A nanobody against an antibiotic biosynthesis monooxygenase

The starting design is a nanobody that sits across a helix, a loop and a strand of an antibiotic biosynthesis monooxygenase from Bacillales. All structures and mutational effects described here are computed, not measured.

Target sequence: MHIIHAHIHVKEEKRDAFLEEVKPLITGSQAEEGNITYRLYEDTEAPNQFVMLEEWVDQKAIDIHNETEHFKNFGKKAKDYFKQAPEVKVFAVTEQ

Starting design: EVQLVESGGGLVQAGGSLRLSCVASGITISKIELAWYRQPPGNERDWVATILYEFEYYADSVKGRFTVSRDNAKNTLYLQMNSLEPEDTATYYCWDNQHDIWGQGTLVTVSS

Structure prediction before any mutation:
Amino acid sequence: MHIIHAHIHVKEEKRDAFLEEVKPLITGSQAEEGNITYRLYEDTEAPNQFVMLEEWVDQKAIDIHNETEHFKNFGKKAKDYFKQAPEVKVFAVTEQ
Amino acid sequence: EVQLVESGGGLVQAGGSLRLSCVASGITISKIELAWYRQPPGNERDWVATILYEFEYYADSVKGRFTVSRDNAKNTLYLQMNSLEPEDTATYYCWDNQHDIWGQGTLVTVSS
């Protein structure tokens, strides 16, 4: 199993647009066979700072996800919404 | 062990160009997030540019002047800096977000 944390810093004036445009990304990602979890969370003490919490069965599932239209379409638009690049970390884990 | 080594800094006239290199060892750069930061004299480190998968992100102050890229065969990250200004004077660092590893930096000085 692989875990991804994608930290996302959204421009204040782009918040509503980001939240609307991220919906097809979330829905499409949750429909992928190799997806276990795909959920967006917001820091309760820091508005417009989000994390996408992702869980994938393996690296192959992540590679497939990165080639999907819902991922690529969001990535093309996202540059306009972010204060800075997302900060993405990937962890390979074994269940206990 | 993961290491990042920057090079290509130096003294350049305003309006000039430089290309910085960051050679990575101990990792394969093709699928990790890599970034350039800079620290102007007497200031904090500022984000400059990031490459993540096929996407490139830039600070507003460098958009249209700087280009981040990578050569997977050489395991090297690049920063092409054009139309340099005196305020671009800084030590430039590459950063591996996945492992939280920094290079030692390369100094860029832009004279007016």
């Amino acid at each position: 199993m692989h875990i991804i944390h994608a930290h996302i810093h959204v421009k204040e004036e782009k918040r509503d647009a980001f939240l609307e445009e991220v919906k097809p990304l979330i829905t499409g990602s949750q429909a992928e066979e190799g997806n276990i979890t795909y959920r967006l969370y917001e820091d309760t003490e820091a508005p417009n700072q989000f994390v996408m919490l992702e869980e994938w069965v393996d690296q192959k599932a992540i590679d497939i996800h990165n080639e999907t239209e819902h991922f690529k379409n969001f990535g093309k638009k996202a540059k306009d919404y972010f204060k800075q690049a997302p900060e993405v970390k990937v962890f390979a884990v074994t269940e206990q | 062990e993961v290491q990042l080594v920057e090079s290509g800094g130096g003294l350049v006239q305003a309006g000039g160009s430089l290309r910085l290199s960051c050679v990575a060892s101990g990792i394969t750069i093709s699928k990790i997030e890599l970034a350039w930061y800079r620290q102007p004299p007497g200031n904090e480190r500022d984000w400059v540019a990031t490459i993540l998968y096929e996407f490139e992100y830039y600070a507003d102050s460098v958009k249209g002047r700087f280009t981040v890229s990578r050569d997977n065969a050489k395991n090297t990250l690049y920063l092409q800096m054009n139309s340099l200004e005196p305020e671009d004077t800084a030590t430039y660092y590459c950063w591996d977000n996945q492992h939280d590893i920094w290079g030692q930096g390369t100094l860029v000085t832009v004279s007016s």

Numbering runs sequentially along each chain, not by an antibody scheme. The binder's second recognition loop, CDR2, lays Tyr53, Glu54, Phe55 and Tyr57 along the target helix, while Thr50 touches target Ala85 and Leu52 touches target Val88. Framework Trp47 rests on the target loop. Glu33 in CDR1 and Asn97 and Gln98 in CDR3 hydrogen-bond to the strand's backbone, and Lys31 in CDR1 forms a salt bridge with target Asp63.

In the first trial, mutating lysine 31 to histidine and leucine 52 to valine is predicted to make the nanobody bind far worse. The variant has no reliable pose, so its contacts are unknown. Weakening the salt bridge or shortening the reach to target Val88 could be responsible. The starting design is kept.

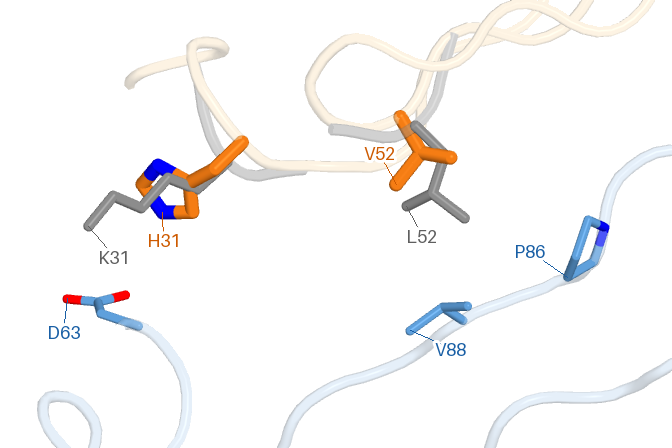
Lysine 31 to histidine and leucine 52 to valine, overlaid on the earlier pose, with old side chains gray, new ones orange and target Asp63, Pro86 and Val88 blue. In every panel, a dashed line is a polar contact in that particular model; some don't hold up in repeat predictions, and the text doesn't count them.

The binder is next altered by threonine 28 to aspartate, in CDR1, and glutamate 54 to aspartate. Its predicted grip stays about the same. Position 28 has no stable contact in either form, while position 54 leaves target Lys72 and lies near the like charge of target Glu67, at no evident cost. Neither mutation is retained.

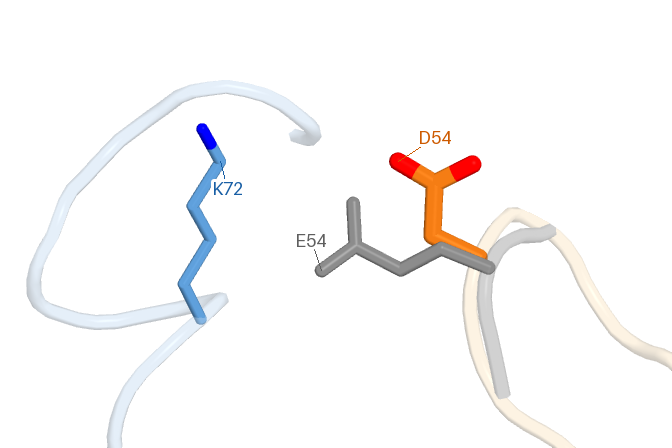
Glutamate 54 to aspartate, with target Lys72.

Calculations indicate that tyrosine 53 to phenylalanine with glutamate 54 to phenylalanine disfavors complex formation. Phe53 still meets target Asn66 and Phe71, and Phe54 reaches both while staying against target Lys72. The added packing does not explain the decline, though losing two polar groups may matter. The pair is dropped.

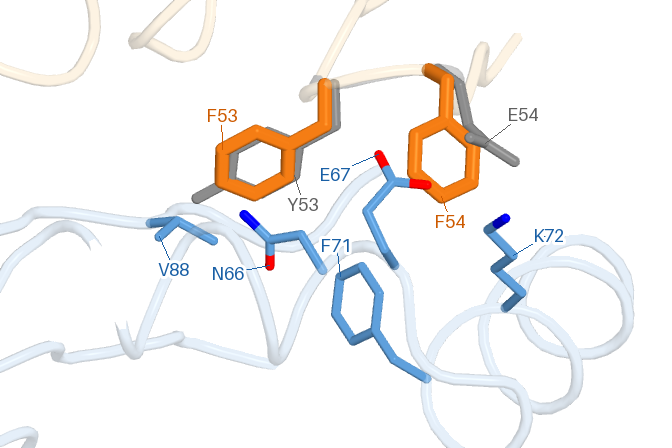
Tyrosine 53 and glutamate 54 to phenylalanine, with target Asn66, Phe71 and Lys72.

Glutamate 54 to tyrosine with phenylalanine 55 to leucine is classed as reducing predicted affinity. Tyr54 lies against target Phe71 and Lys72, but binder Tyr53 loses Phe71. Where Phe55 covers target Phe71, Gly75 and Lys79, leucine only grazes the first two. A broad ring probably suits the flat patch that glycine leaves on a helix. The starting design stands.

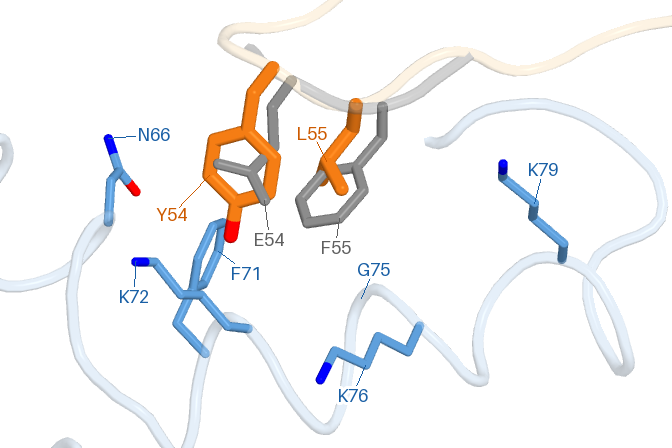
Glutamate 54 to tyrosine and phenylalanine 55 to leucine, with target Phe71, Lys72 and Gly75.

The variant with lysine 31 to arginine and glutamate 33 to glutamine is predicted to bind much like the starting design. Arg31 keeps the bridge to target Asp63 and also touches target Gln59. Gln33, whose amide can donate and accept hydrogen bonds, engages the target backbone at Pro86 as well as Val88, while Trp47 leaves target Gln84. Neither change is adopted.

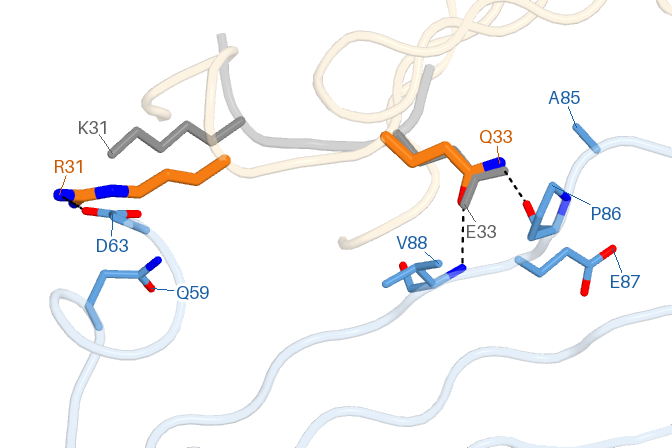
Lysine 31 to arginine and glutamate 33 to glutamine, with target Gln59, Asp63, Pro86 and Val88.

In CDR2, threonine 50 to isoleucine with glutamate 56 to histidine is predicted to make the nanobody bind better. Position 50 shifts from target Ala85 to Pro86, whose ring plausibly prefers a nonpolar neighbor. Position 56 gives up a faint contact with target Lys79. Binder Tyr57 and Lys63 now hydrogen-bond to the target backbone at Gly75 and Lys79, respectively, and binder Asp60 pairs with target Lys11, although the Lys31 bridge disappears. Both mutations enter the best design so far.

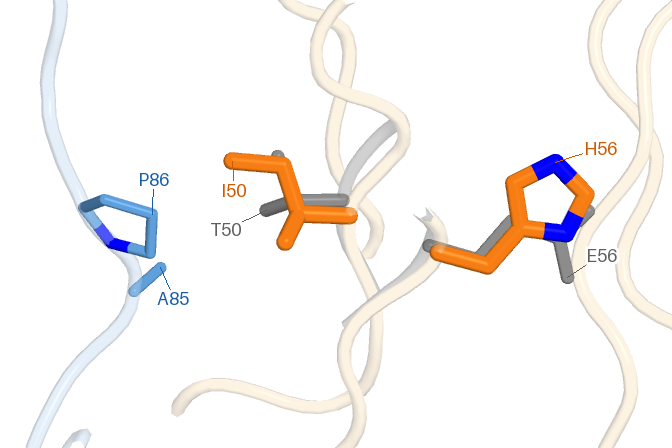
Threonine 50 to isoleucine and glutamate 56 to histidine, with target Ala85 and Pro86.

This design is altered by isoleucine 50 to alanine and, in CDR3, tryptophan 95 to proline. Its modelled grip loosens. Ala50 gives up target Pro86 and only brushes Ala85, while Pro95 loses the tryptophan's contact with target Glu87. The new backbone bonds from binder Tyr57 and Lys63 also vanish. Gains elsewhere apparently cannot make up for this, and the variant is discarded.

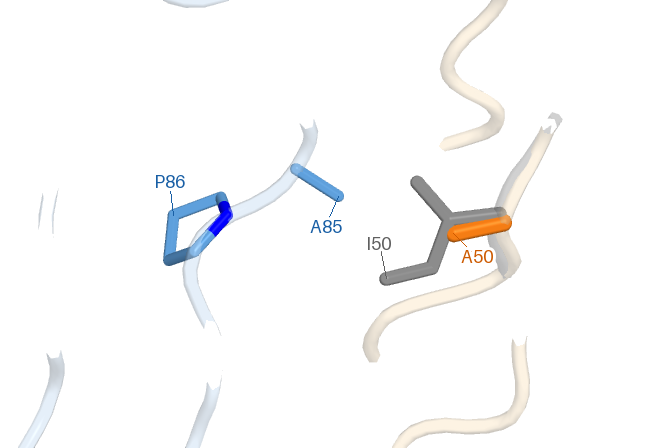
Isoleucine 50 to alanine, with target Ala85 and Pro86.

By calculation, glutamate 33 to glutamine with asparagine 97 to histidine favors complex formation. Both positions lose their hydrogen bonds to the backbone of target Val88, though His97 still lies against target Glu87. The benefit may be indirect, since binder Trp47, Ile50 and Gln98 gain packing against target Lys83, Ala85 and Lys89, respectively. Both mutations are carried forward.

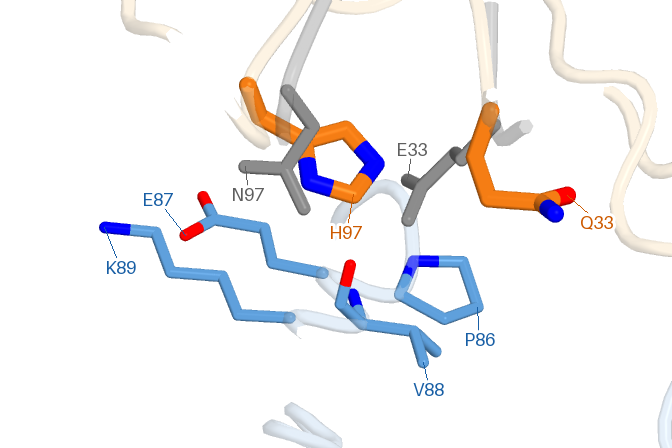
Glutamate 33 to glutamine and asparagine 97 to histidine, with target Pro86 through Lys89.

Isoleucine 50 to threonine with histidine 97 to asparagine is classed as greatly reducing predicted affinity. Thr50 still touches target Ala85, and Asn97 and Gln33 bond to the target backbone, but Trp47 loses target Phe82 and Lys83. Packing on this loop seems worth more than extra backbone bonds, although the two reversions cannot be separated. Ile50 and His97 stay.

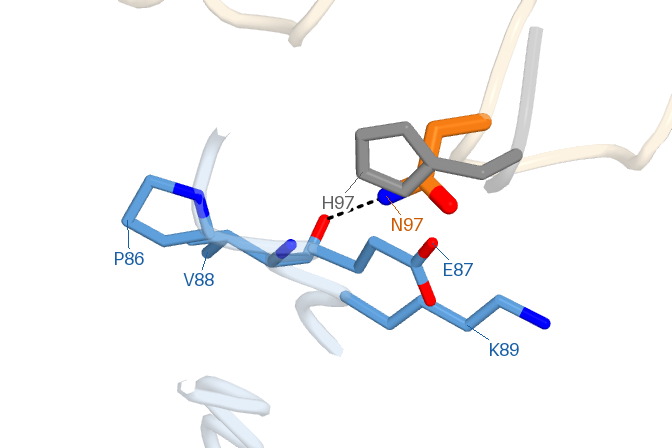
Histidine 97 to asparagine, with target Pro86 through Lys89.

The variant with leucine 52 to alanine and phenylalanine 55 to methionine is a far weaker predicted binder than the best design so far. Leu52 normally covers target Pro86 and Val88, and Phe55 spans target Phe71, Lys72, Gly75 and Lys76. Their replacements yield no trustworthy pose, perhaps because two hydrophobic supports are weakened together. Neither is kept.

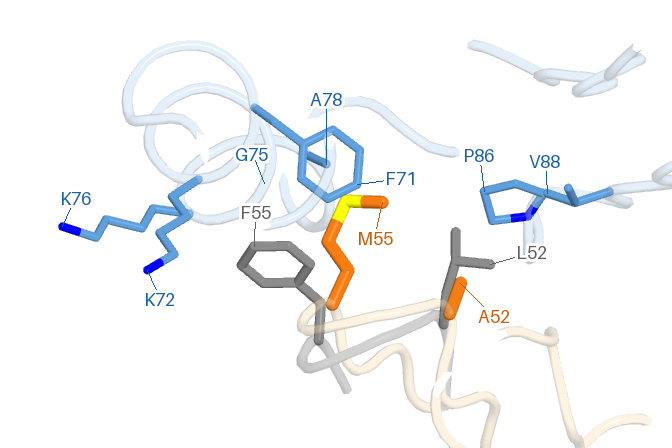
Leucine 52 to alanine and phenylalanine 55 to methionine, with target Phe71, Gly75, Pro86 and Val88.

Mutating glutamate 54 to glutamine and tryptophan 95 to arginine is expected to make the nanobody bind better. Gln54 forfeits a salt bridge with target Lys72, but removes a like-charge encounter with target Glu67 and bonds to the backbone of target Asn66. Arg95 turns packing against target Glu87 into a salt bridge. Binder Asp100 now pairs with target Lys89, though it also approaches Glu87. Better charge matching at either site may explain the gain, and both mutations are kept.

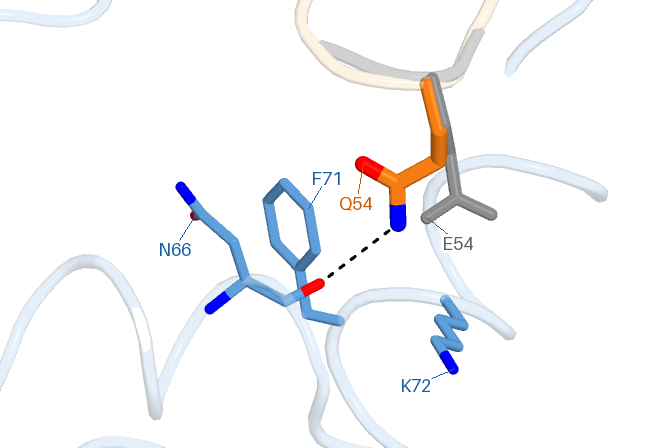
Glutamate 54 to glutamine, with target Asn66, Phe71 and Lys72.

The binder is then altered by leucine 52 to arginine and, in CDR3, aspartate 100 to alanine. Its predicted grip loosens greatly, and it cannot be placed with confidence. Arginine would bring a charge against nonpolar target Pro86 and Val88, and alanine cannot bridge to target Lys89. Either could contribute, and both are rejected.

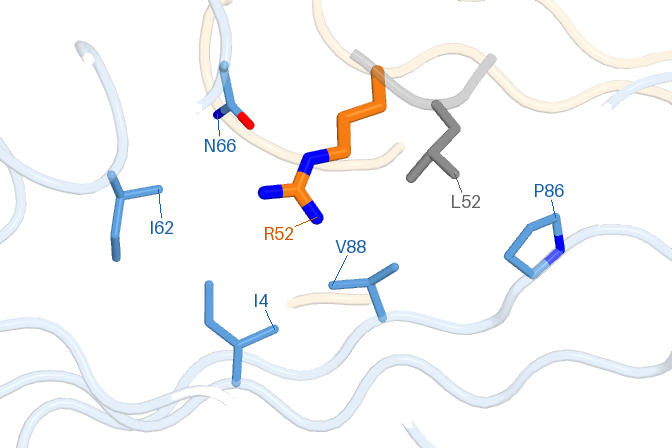
Leucine 52 to arginine, with target Ile4, Ile62, Pro86 and Val88.

Calculations indicate that isoleucine 50 to threonine with glutamine 54 to glutamate strongly disfavors the complex. Glu54 trades the bond to target Asn66 for the bridge to Lys72. Position 50 slips from target Pro86 to Ala85, and Trp47 loses target Phe82 and its backbone bond to Lys83. Both returns to threonine thus disturb Trp47, suggesting that Ile50 helps seat it. The best design so far is unchanged.

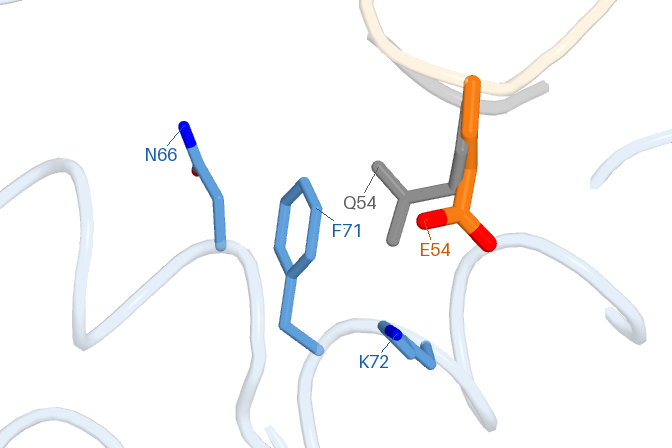
Glutamine 54 to glutamate, with target Asn66, Phe71 and Lys72.

Isoleucine 50 to leucine with tyrosine 57 to valine is classed as lowering computed affinity. Leu50 keeps target Pro86 and adds Ala85. Val57 retains target Phe82 but loses the tyrosine's contacts with target Ala78 and Lys79 and its bond to Gly75. The short side chain, lacking a hydroxyl, seems the likelier cause. Both mutations are set aside.

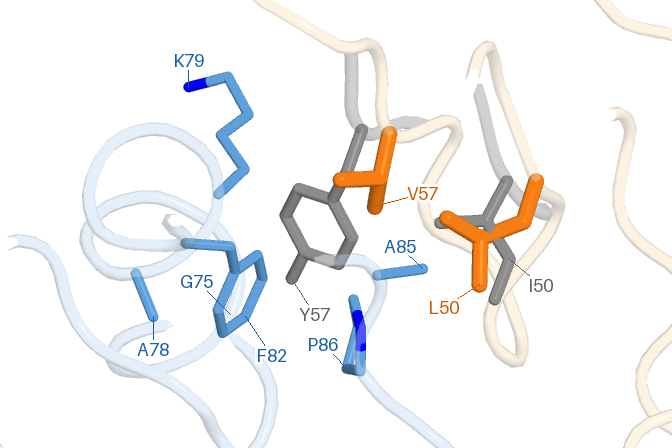
Isoleucine 50 to leucine and tyrosine 57 to valine, with target Gly75, Lys79, Phe82 and Pro86.

The variant with glutamine 33 to isoleucine and glutamine 54 to tyrosine is modelled as a weaker binder than the best design so far. Ile33 touches target Val88, as Gln33 does by this stage. Tyr54 exchanges the backbone bond to target Asn66 for a bond to target Glu67 and packing on Glu67 and Lys72. These contacts offer no clear explanation, and the variant is dropped.

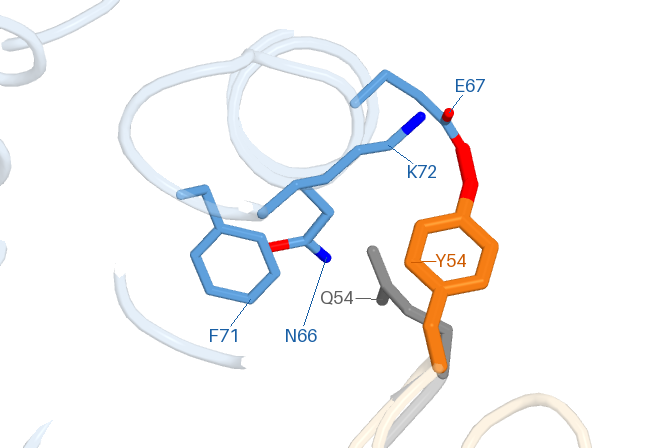
Glutamine 54 to tyrosine, with target Asn66, Glu67 and Lys72.

Mutating tyrosine 53 to arginine and arginine 95 to leucine is predicted to make the nanobody bind worse. Arg53 preserves contact with target Asn66 and Phe71, whereas Leu95 loses the bridge to target Glu87 and finds no lasting partner. The missing charge pair is a plausible cause, though the lost ring may also count. Neither mutation is adopted.

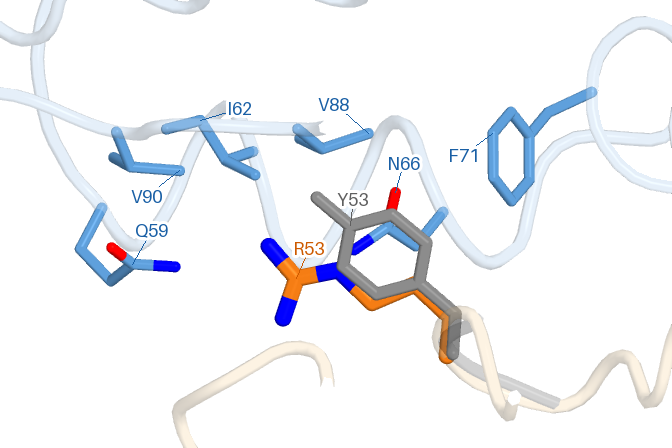
Tyrosine 53 to arginine, with target Asn66, Phe71 and Val88.

The binder is altered by isoleucine 50 to glycine and leucine 52 to valine, and its computed grip loosens. Gly50 has no side chain to offer target Pro86, and Val52 reaches Pro86 but no longer Val88. Binder Trp47 and Tyr57 also lose their bonds to the target backbone, suggesting that a smaller hydrophobic center unsettles its surroundings. The pair is not kept.

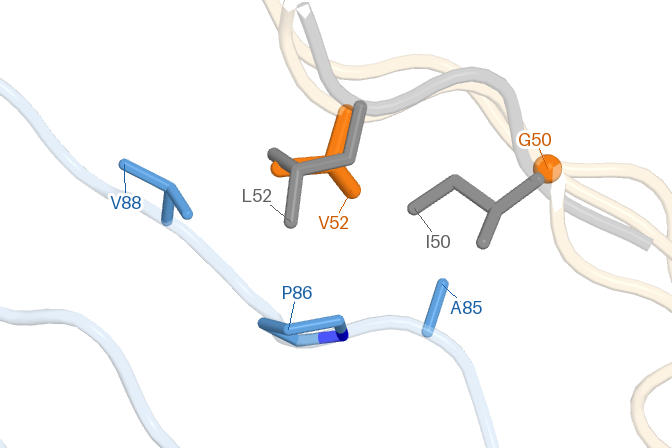
Isoleucine 50 to glycine and leucine 52 to valine, with target Ala85, Pro86 and Val88.

The best design overall differs from the start by Gln33, Ile50, Gln54, His56, Arg95 and His97. It has a confidently modelled interface and is predicted to bind far better than the starting design.

Final design: EVQLVESGGGLVQAGGSLRLSCVASGITISKIQLAWYRQPPGNERDWVAIILYQFHYYADSVKGRFTVSRDNAKNTLYLQMNSLEPEDTATYYCRDHQHDIWGQGTLVTVSS

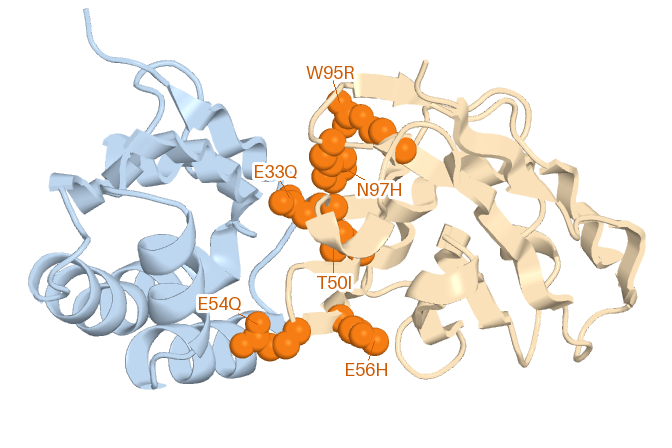
The final complex, with the target pale blue, the binder pale orange and side chains that differ from the start as orange spheres.

For this target, the predictions favor a binder with a hydrophobic center, Ile50 and Leu52, over target Pro86 and Val88. Aromatic residues flank it, with Tyr53, Phe55 and Tyr57 along the target helix and Trp47 on the following loop. At the edges, they favor a neutral amide at binder position 54 for the backbone of target Asn66, and a positive charge at 95 and histidine at 97 beside target Glu87. Binder Gln98 bonds to the target strand, while Asp60, Lys63 and Asp100 pair with target Lys11, Asp80 and Lys89. Because the mutations come in pairs, individual preferences remain inferences, and His56 may simply be a passenger.

The predictions argue against small or polar side chains at binder position 50, shorter or charged ones at 52, rings at 54, and the loss of rings at 55 or 57. They also give little reason to pursue extra backbone hydrogen bonds from positions 33 and 97 at the expense of packing against the target loop.